The target is adenylate kinase from the Terrabacteria group.

Target sequence: MERIAIVGSSGAGKSSLGRALRDITGLPLHYLDMVWHLPDGSHVAPERFDAEHAAIVAQPRWIIDGTYLRTLPERLERADTVFLLSLPTQECLDAVRSRIGRPREDLPWKETELDPEFERYVMEFREKKEPLVREALKRRPATCQLVELSSRAEIAAYLSRMERESHAATAAVATAATSATDQAGTRSKASP

Starting minibinder sequence: MKYSKEEREELADFILANAEKAEEFFGGNEIFQKLVKKMKKNRSALTDEEFEILKDFYLILIF

In silico complex, binder last:
């Protein structure tokens, strides 16, 4: 994995998955909410967002956290993996409600109350937006693998598998390097 | 009026500037098509309710 896109509803765990993937892979993590939103609660012009988004997407290695449907096709053209987090609507609502009053790495301000328009958006995501996200995912290149995760248990299981595979690969490299050094040293001594 | 003239003009400009993307995602939606057609004919014609509906389509494109 060199370029990872993460899409899904607010409250589905995209940012947490992104951070876990950053820790496992070492890939740089970009939050699209941090590109769009300003600390004062306003946002950048769409043209500014598009320019910064394009600059990130052009890089060889990334994790991009955010749906941002209008720009999703551009990410899908370069991603080798896309995660769709399709959790039940109530779990997403519970998660967004539970983080009110907490500072976040993925947002430039602290939410002090739940905006009713935003809450309705989360309530309606599965009906109104997720089908459009899925249509965009169907058009992704064959080089872009889709990983769909539909529960917190599935997310945890996926991350545990990745961690085990990462540890196994690190151990295999260390063993091969030690064996090569020992073999080279032995051959040197055996040569007169 | 819940939304300023400036907010309404900004939405109209955004949708028109992104017409290919909007058609790709919403071209089969009769409500969207009717509201865009009404807006193109007269940008001031949308009621507050109609503007909120069209704003929802815009938010889907952005986020």
């Amino acid at each position: 994995m060199e370029r990872i896109a993460i899409v899904g509803s607010s409250g589905a765990g995209k940012s947490s998955l992104g951070r876990a993937l950053r820790d496992i892979t070492g890939l740089p993590l970009h939050y699209l909410d941090m590109v769009w939103h300003l600390p004062d609660g306003s946002h950048v012009a769409p043209e500014r967002f598009d320019a910064e988004h394009a600059a990130i997407v052009a890089q060889p290695r990334w994790i991009i956290d955010g749906t941002y449907l209008r720009t999703l096709p551009e990410r899908l053209e370069r991603a080798d993996t896309v995660f769709l987090l399709s959790l039940p609507t109530q779990e997403c609502l519970d998660a967004v409600r539970s983080r009110i009053g907490r500072p976040r790495e993925d947002l430039p301000w602290k939410e002090t109350e739940l905006d009713p328009e935003f809450e309705r958006y989360v309530m309606e995501f599965r009906e109104k937006k997720e089908p459009l996200v899925r249509e965009a995912l169907k058009r992704r290149p064959a080089t872009c693998q889709l990983v769909e995760l539909s529960s917190r248990a599935e997310i945890a299981a996926y991350l545990s598998r990745m961690e085990r595979e990462s540890h196994a690969a690190t151990a295999a490299v260390a063993t091969a390097a030690t064996s090569a050094t020992d073999q080279a040293g032995t051959r040197s001594k055996a040569s007169p | 009026m819940k939304y300023s003239k400036e907010e309404r003009e900004e939405l109209a400009d955004f949708i028109l500037a992104n017409a290919e993307k909007a058609e790709e995602f919403f071209g089969g939606n009769e409500i969207f098509q009717k509201l865009v057609k009404k807006m193109k004919k007269n940008r001031s014609a949308l009621t507050d309710e109609e503007f909120e509906i069209l704003k929802d389509f815009y938010l889907i494109l952005i986020f």

Every structure and outcome here is computed rather than measured, so each verdict on binding is a prediction drawn from a modeled interface.

What happens when the starting binder takes F26R, L61Y and F63A together?

The design ranks far worse, and the starting binder remains the reference. In that reference, binder Phe26 rests on target Leu132, and binder Leu61 forms a backbone hydrogen bond with target Arg70. Binder Phe63 lies against the target's Trp36 and Tyr68 while its backbone bonds to Tyr68 and Lys129. The variant has no reliable modeled pose. Losing two aromatic rings from hydrophobic contacts is a plausible cause, but the three edits cannot be separated.

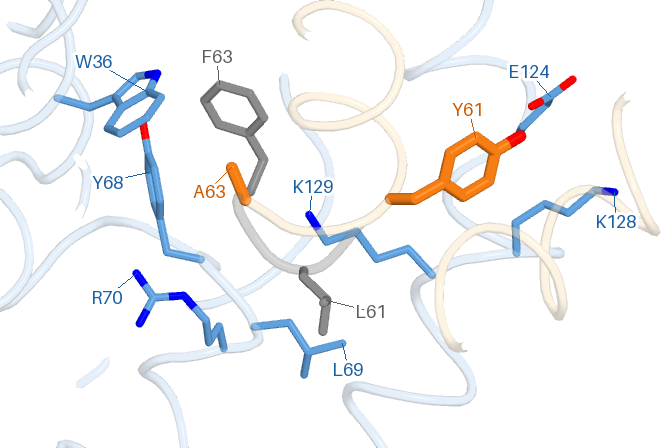
F63A and L61Y near target Trp36, Tyr68, Arg70 and Lys129, with old side chains in gray, new ones in orange and target residues in blue. Each close-up shows one of several predicted models, with close polar atoms joined by dashes; some don't hold up in repeat predictions, and the text doesn't count them.

How does L61F fare on its own?

It is predicted to be neutral and is not kept. Binder Phe61 preserves the backbone bond to target Arg70 and adds side-chain contact with it. However, binder Lys21 now lies close to the same arginine, and repulsion between the positive charges may offset the gain.

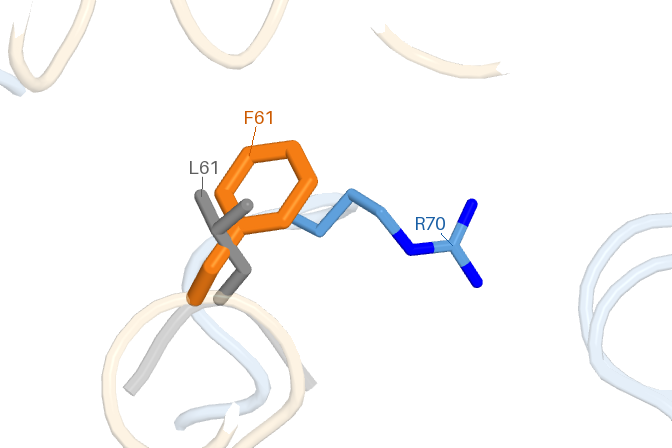
L61F beside target Arg70.

What does F26Y do in the binder's first helix?

This edit ranks worse, so Phe26 stays. Either ring touches target Leu132, and the contacts alone do not explain the difference. Tyrosine's hydroxyl may be costly to place near a nonpolar side chain without a hydrogen-bond partner.

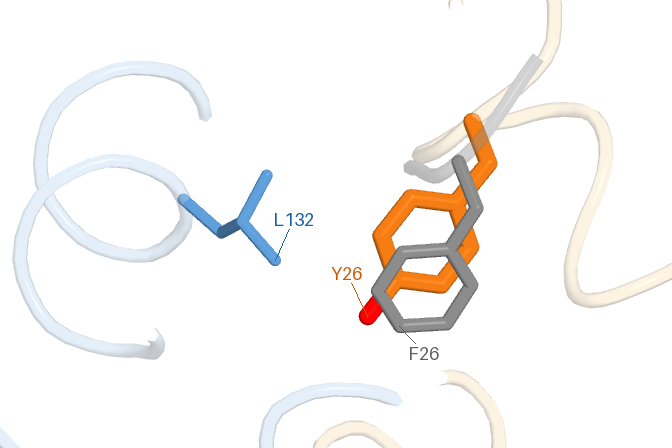
F26Y beside target Leu132.

And L59Y, in the third helix?

The edit is predicted to be beneficial, and this design becomes the reference. Binder Leu59 only grazes the target's Glu117 and Tyr121, whereas Tyr59 settles against Tyr121. Binder Asp56 also gains a hydrogen bond to that target tyrosine. The longer side chain probably fills space that leucine leaves open.

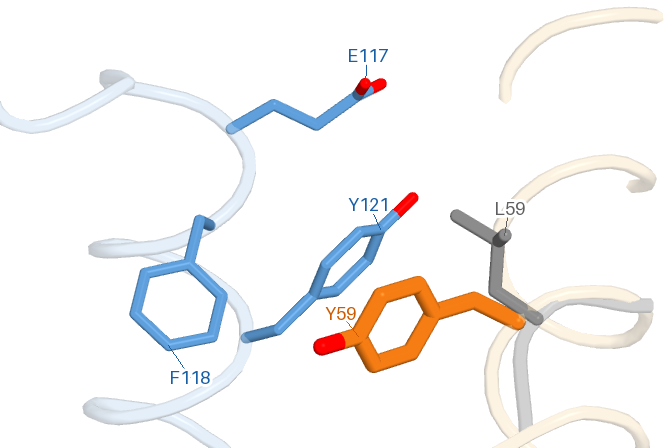
L59Y with target Glu117, Phe118 and Tyr121.

What comes of combining F25I, L61F and F63Q?

The combination ranks worse and is set aside. Binder Ile25 keeps contact with target Leu69 but loses the phenylalanine's reach to Pro73. Binder Phe61 again leans on target Arg70, with binder Lys21 close to that like charge. Binder Gln63 retains the backbone bonds and the contact with target Tyr68, but gives up Trp36 and His37. That lost aromatic packing is a reasonable suspect, although this step does not isolate it.

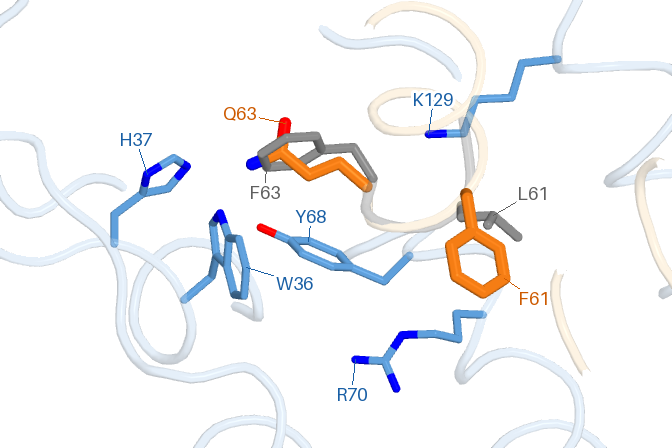
F63Q and L61F with target Trp36, His37, Tyr68, Arg70 and Lys129.

Where do G28K, Y59M and I62A leave the design?

It ranks better, and all three edits enter the reference. Binder position 28 lies in a loop, with no lasting target contact as glycine or lysine. Binder Met59 takes over the contact with target Tyr121, so an aromatic ring seems unnecessary there. Binder Ala62 gives up isoleucine's contact with target Trp36 and merely brushes Tyr68, Leu69 and Arg70, while binder Asn18 stops packing against Arg70. These losses do not explain an improvement, and no single edit can take the credit.

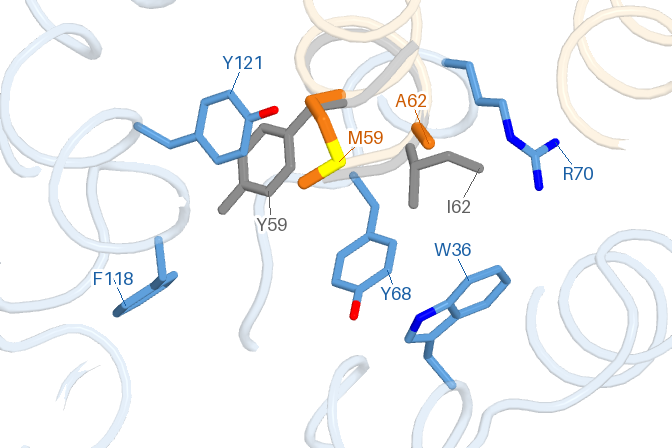
I62A and Y59M with target Trp36, Tyr68, Arg70 and Tyr121.

How do N18Y, A62V and F63Y compare with this reference?

Together they are predicted to be deleterious, and none is kept. Binder Tyr18 trades asparagine's hydrogen bond to target Arg70 for packing against Pro46 and Arg70 and a hydrogen bond to Asp50. Binder Val62 reaches target Trp36, and binder Tyr63 adds a hydrogen bond to Trp36 and contact with His37. Binder Ile60 gains a backbone bond to target Lys129, but binder Leu61 loses its side-chain contact with Arg70. The disturbance around that arginine may matter; in any case, added contacts do not guarantee a better rank.

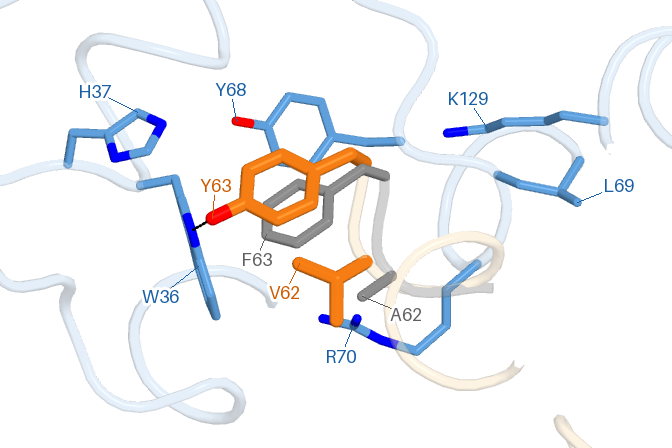
F63Y and A62V with target Trp36, His37, Tyr68, Arg70 and Lys129.

What is the effect of F63Q alone?

The design ranks far worse, and the reference stands. Binder Phe63 normally lies against the target's Trp36 and Tyr68, with backbone bonds to Tyr68 and Lys129. With glutamine, no dependable pose emerges. Since glutamine can make the same backbone bonds, the phenyl ring is probably what holds the end of the binder in place. The earlier Gln63 design does retain a pose, so the severity appears to depend on the surrounding sequence.

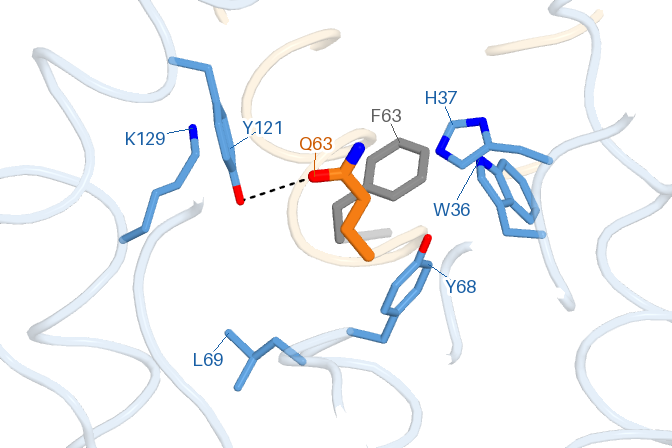
F63Q near target Trp36, His37, Tyr68 and Lys129.

What about N18Q paired with F63V?

This pair also ranks far worse and is dropped. The reference has binder Asn18 hydrogen-bonded to target Arg70 and binder Phe63 against target Trp36 and Tyr68, but the variant cannot be placed with confidence. Valine is nonpolar, yet may be too short to replace a ring. The longer amide at binder position 18 could contribute as well.

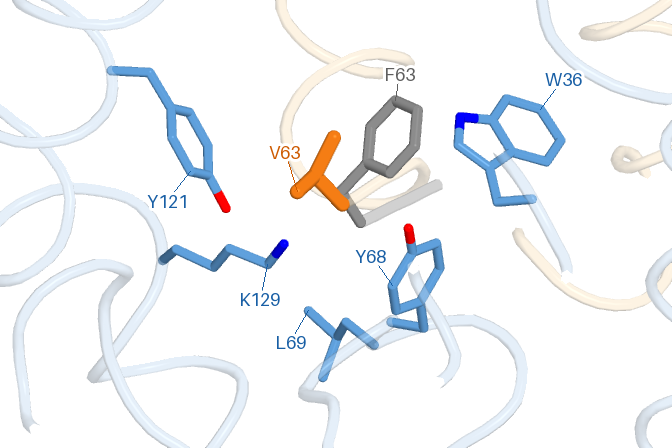
F63V near target Trp36, Tyr68, Leu69 and Lys129.

How does the binder respond to F25M, L61M and A62K?

The set is predicted to be strongly deleterious, leaving the reference unchanged. Before the edits, binder Phe25 touches target Leu69, binder Leu61 both bonds to and rests on target Arg70, and binder Ala62 sits lightly beside them. Afterward the pose is too uncertain to read. A lysine near Arg70 could be repelled, and flexible methionines may fit less snugly, but neither idea is tested separately.

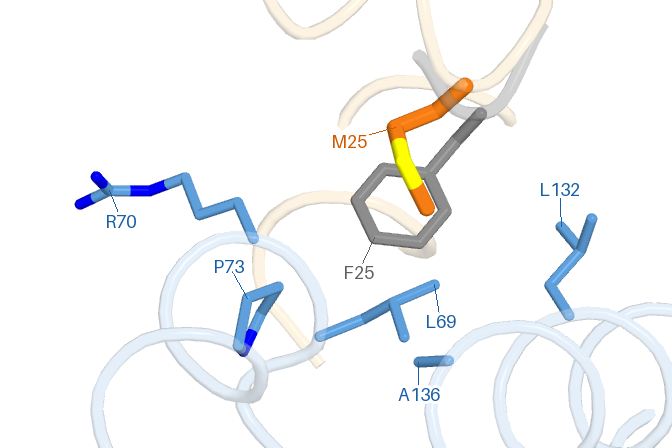
F25M, overlaid on the reference pose, with target Leu69, Arg70, Pro73 and Leu132.

What does the loop edit N42D bring?

Its predicted effect is neutral, and it is not carried forward. Neither asparagine nor aspartate at binder position 42 makes a persistent target contact, which fits the indifference to an added charge.

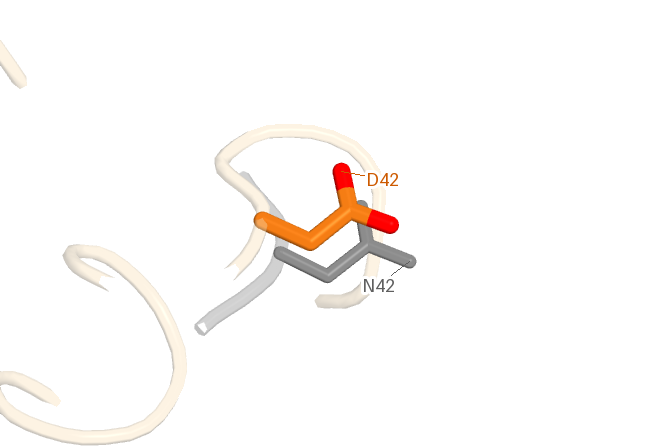
N42D, with no target residue close enough to be drawn.

What follows from lengthening an acidic side chain with D56E?

The design ranks worse, so Asp56 remains. In the reference, this binder aspartate forms a salt bridge with target Arg120 and a hydrogen bond with Tyr121, despite lying near the negative Glu124. Glutamate keeps the salt bridge and avoids Glu124, but loses the hydrogen bond. The shorter side chain seems better sized to serve both partners.

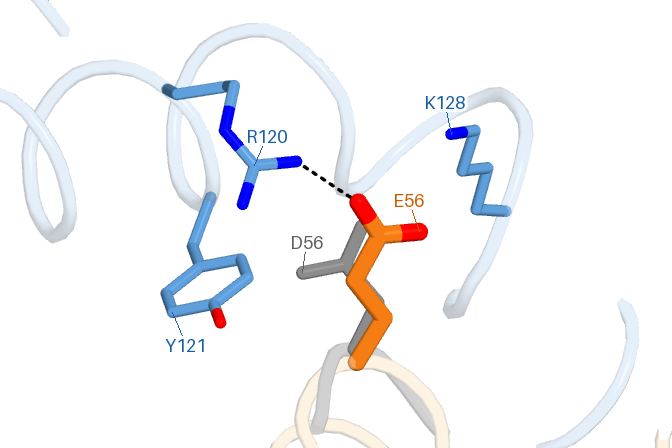
D56E with target Arg120, Tyr121 and Lys128.

What if M59L and A62I restore two starting residues?

The pair is predicted to be deleterious and is discarded. Binder Leu59 contacts target Glu117 and Tyr121, and binder Ile62 regains target Trp36. The binder's Asn18 and Phe25 also pick up packing with target Arg70 and Pro73, respectively. These gains do not account for the decline. Because Lys28 is still present, the result suggests that Met59, Ala62 or both contribute to the earlier improvement.

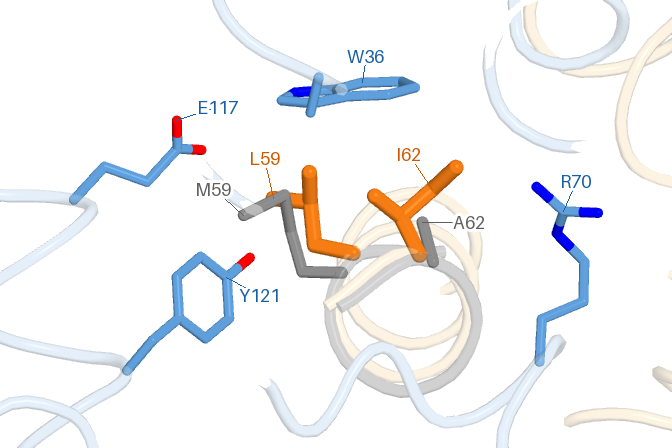
A62I and M59L with target Trp36, Arg70, Glu117 and Tyr121.

How does L61F fare against the present reference?

This time it ranks better and joins the reference. Like leucine, binder Phe61 makes a backbone bond to target Arg70 and lies against it, and binder Asn18 now packs there too. A flat ring may suit arginine's planar, charged end. The same edit is neutral in the starting binder, so its value evidently depends on the other edits present.

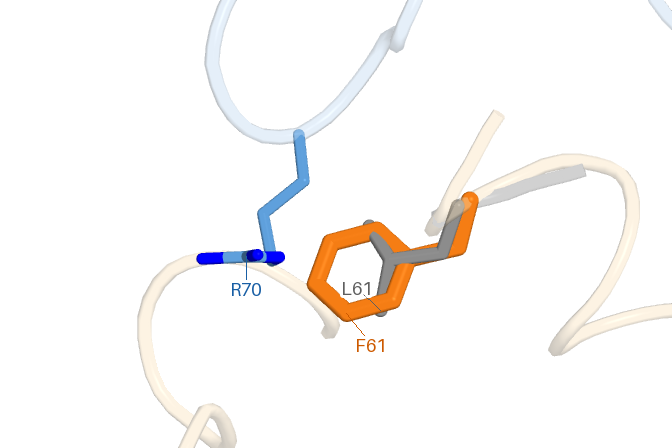
L61F next to target Arg70.

What does F25I do by itself?

It is predicted to be beneficial and is carried forward. Binder Phe25 touches target Leu69, whereas Ile25 contacts both Leu69 and Leu132. Elsewhere, binder Phe63 gains a backbone bond to target Leu69, and binder Glu52 is no longer close to the like charge of target Glu117. The compact, branched side chain may let the binder seat more closely. Its earlier appearance alongside F63Q was therefore a poor guide to its effect here.

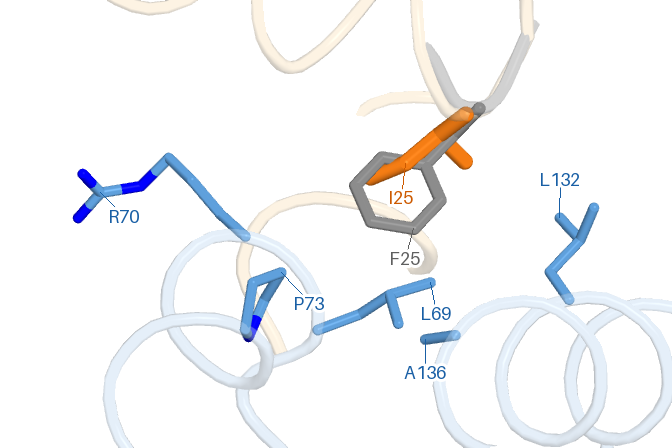
F25I with target Leu69, Arg70, Pro73 and Leu132.

How do S44N, F57Y and F63Q turn out?

They rank far worse, and the reference is retained. Binder Ser44 and Phe57 have no consistent target contacts to lose, while binder Phe63 engages the target's Trp36, Tyr68, Leu69 and Lys129. The variant yields no trustworthy pose. F63Q is the likeliest cause, given its effect alone, though the other edits could affect the binder's fold.

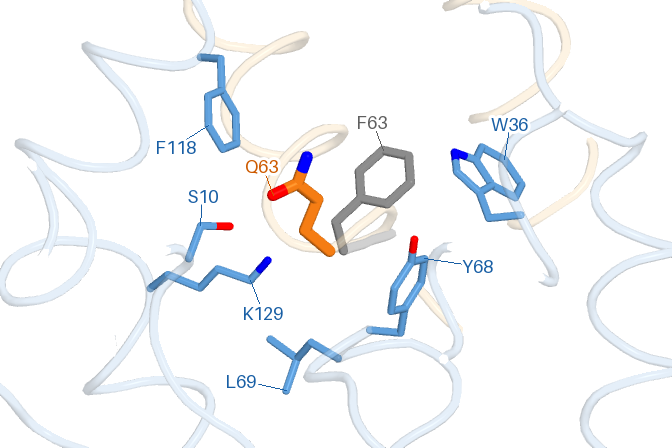
F63Q near target Trp36, Tyr68, Leu69 and Lys129.

What results from E10F together with N29D?

The design ranks better and becomes the reference. Binder Glu10 hydrogen-bonds to target His43, while Phe10 replaces that bond with packing against His43 and Pro46. Both target residues offer rings that a phenyl group can lie against. Binder position 29 has no sustained target contact before or after, so E10F is the more likely contributor, but it is not tested alone.

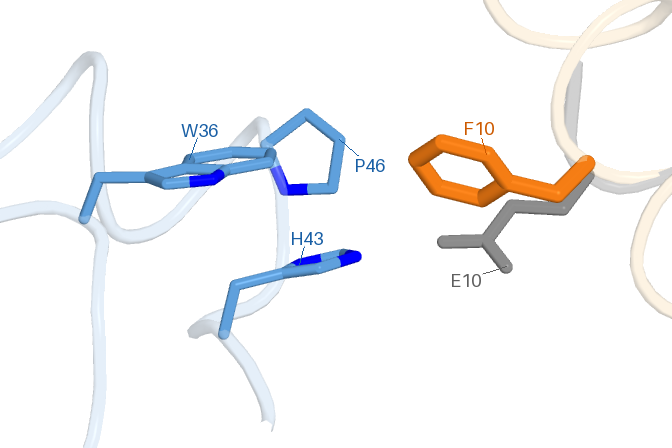
E10F with target Trp36, His43 and Pro46.

Which design ranks best overall?

It is this last reference, which carries E10F, F25I, G28K, N29D, L59M, L61F and I62A. It ranks far better than the starting binder and has a confidently predicted interface.

Final sequence: MKYSKEEREFLADFILANAEKAEEIFGKDEIFQKLVKKMKKNRSALTDEEFEILKDFYMIFAF

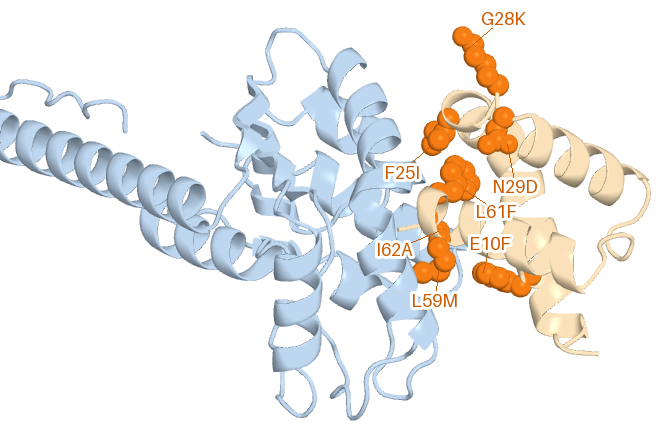
The whole final complex, with the target in pale blue, the binder in pale orange and side chains that differ from the start as orange spheres.

What does this target want from a binder?

The predictions favor phenylalanine at binder position 63, against target Trp36 and Tyr68, with backbone bonds to Tyr68, Leu69 and Lys129. Around target Arg70, they favor the binder's Phe61, with Phe14 and Asn18 also making contact. The target's Leu69 and Leu132 suit nonpolar partners, here binder Ile25 and Phe26, and its His43 and Pro46 accommodate binder Phe10.

Along the binder's third helix, the favored design pairs Lys55 with target Glu117 and the short Asp56 with target Arg120 and Tyr121. Binder position 59 appears to prefer a longer side chain than leucine against Tyr121, while binder Ile60 rests on target Lys128 and Lys129.

The predictions argue most strongly against replacing binder Phe63, since every design that does so ranks worse. They also disfavor tyrosine at binder position 26 and glutamate at 56 and, less certainly, side chains larger than alanine at 62.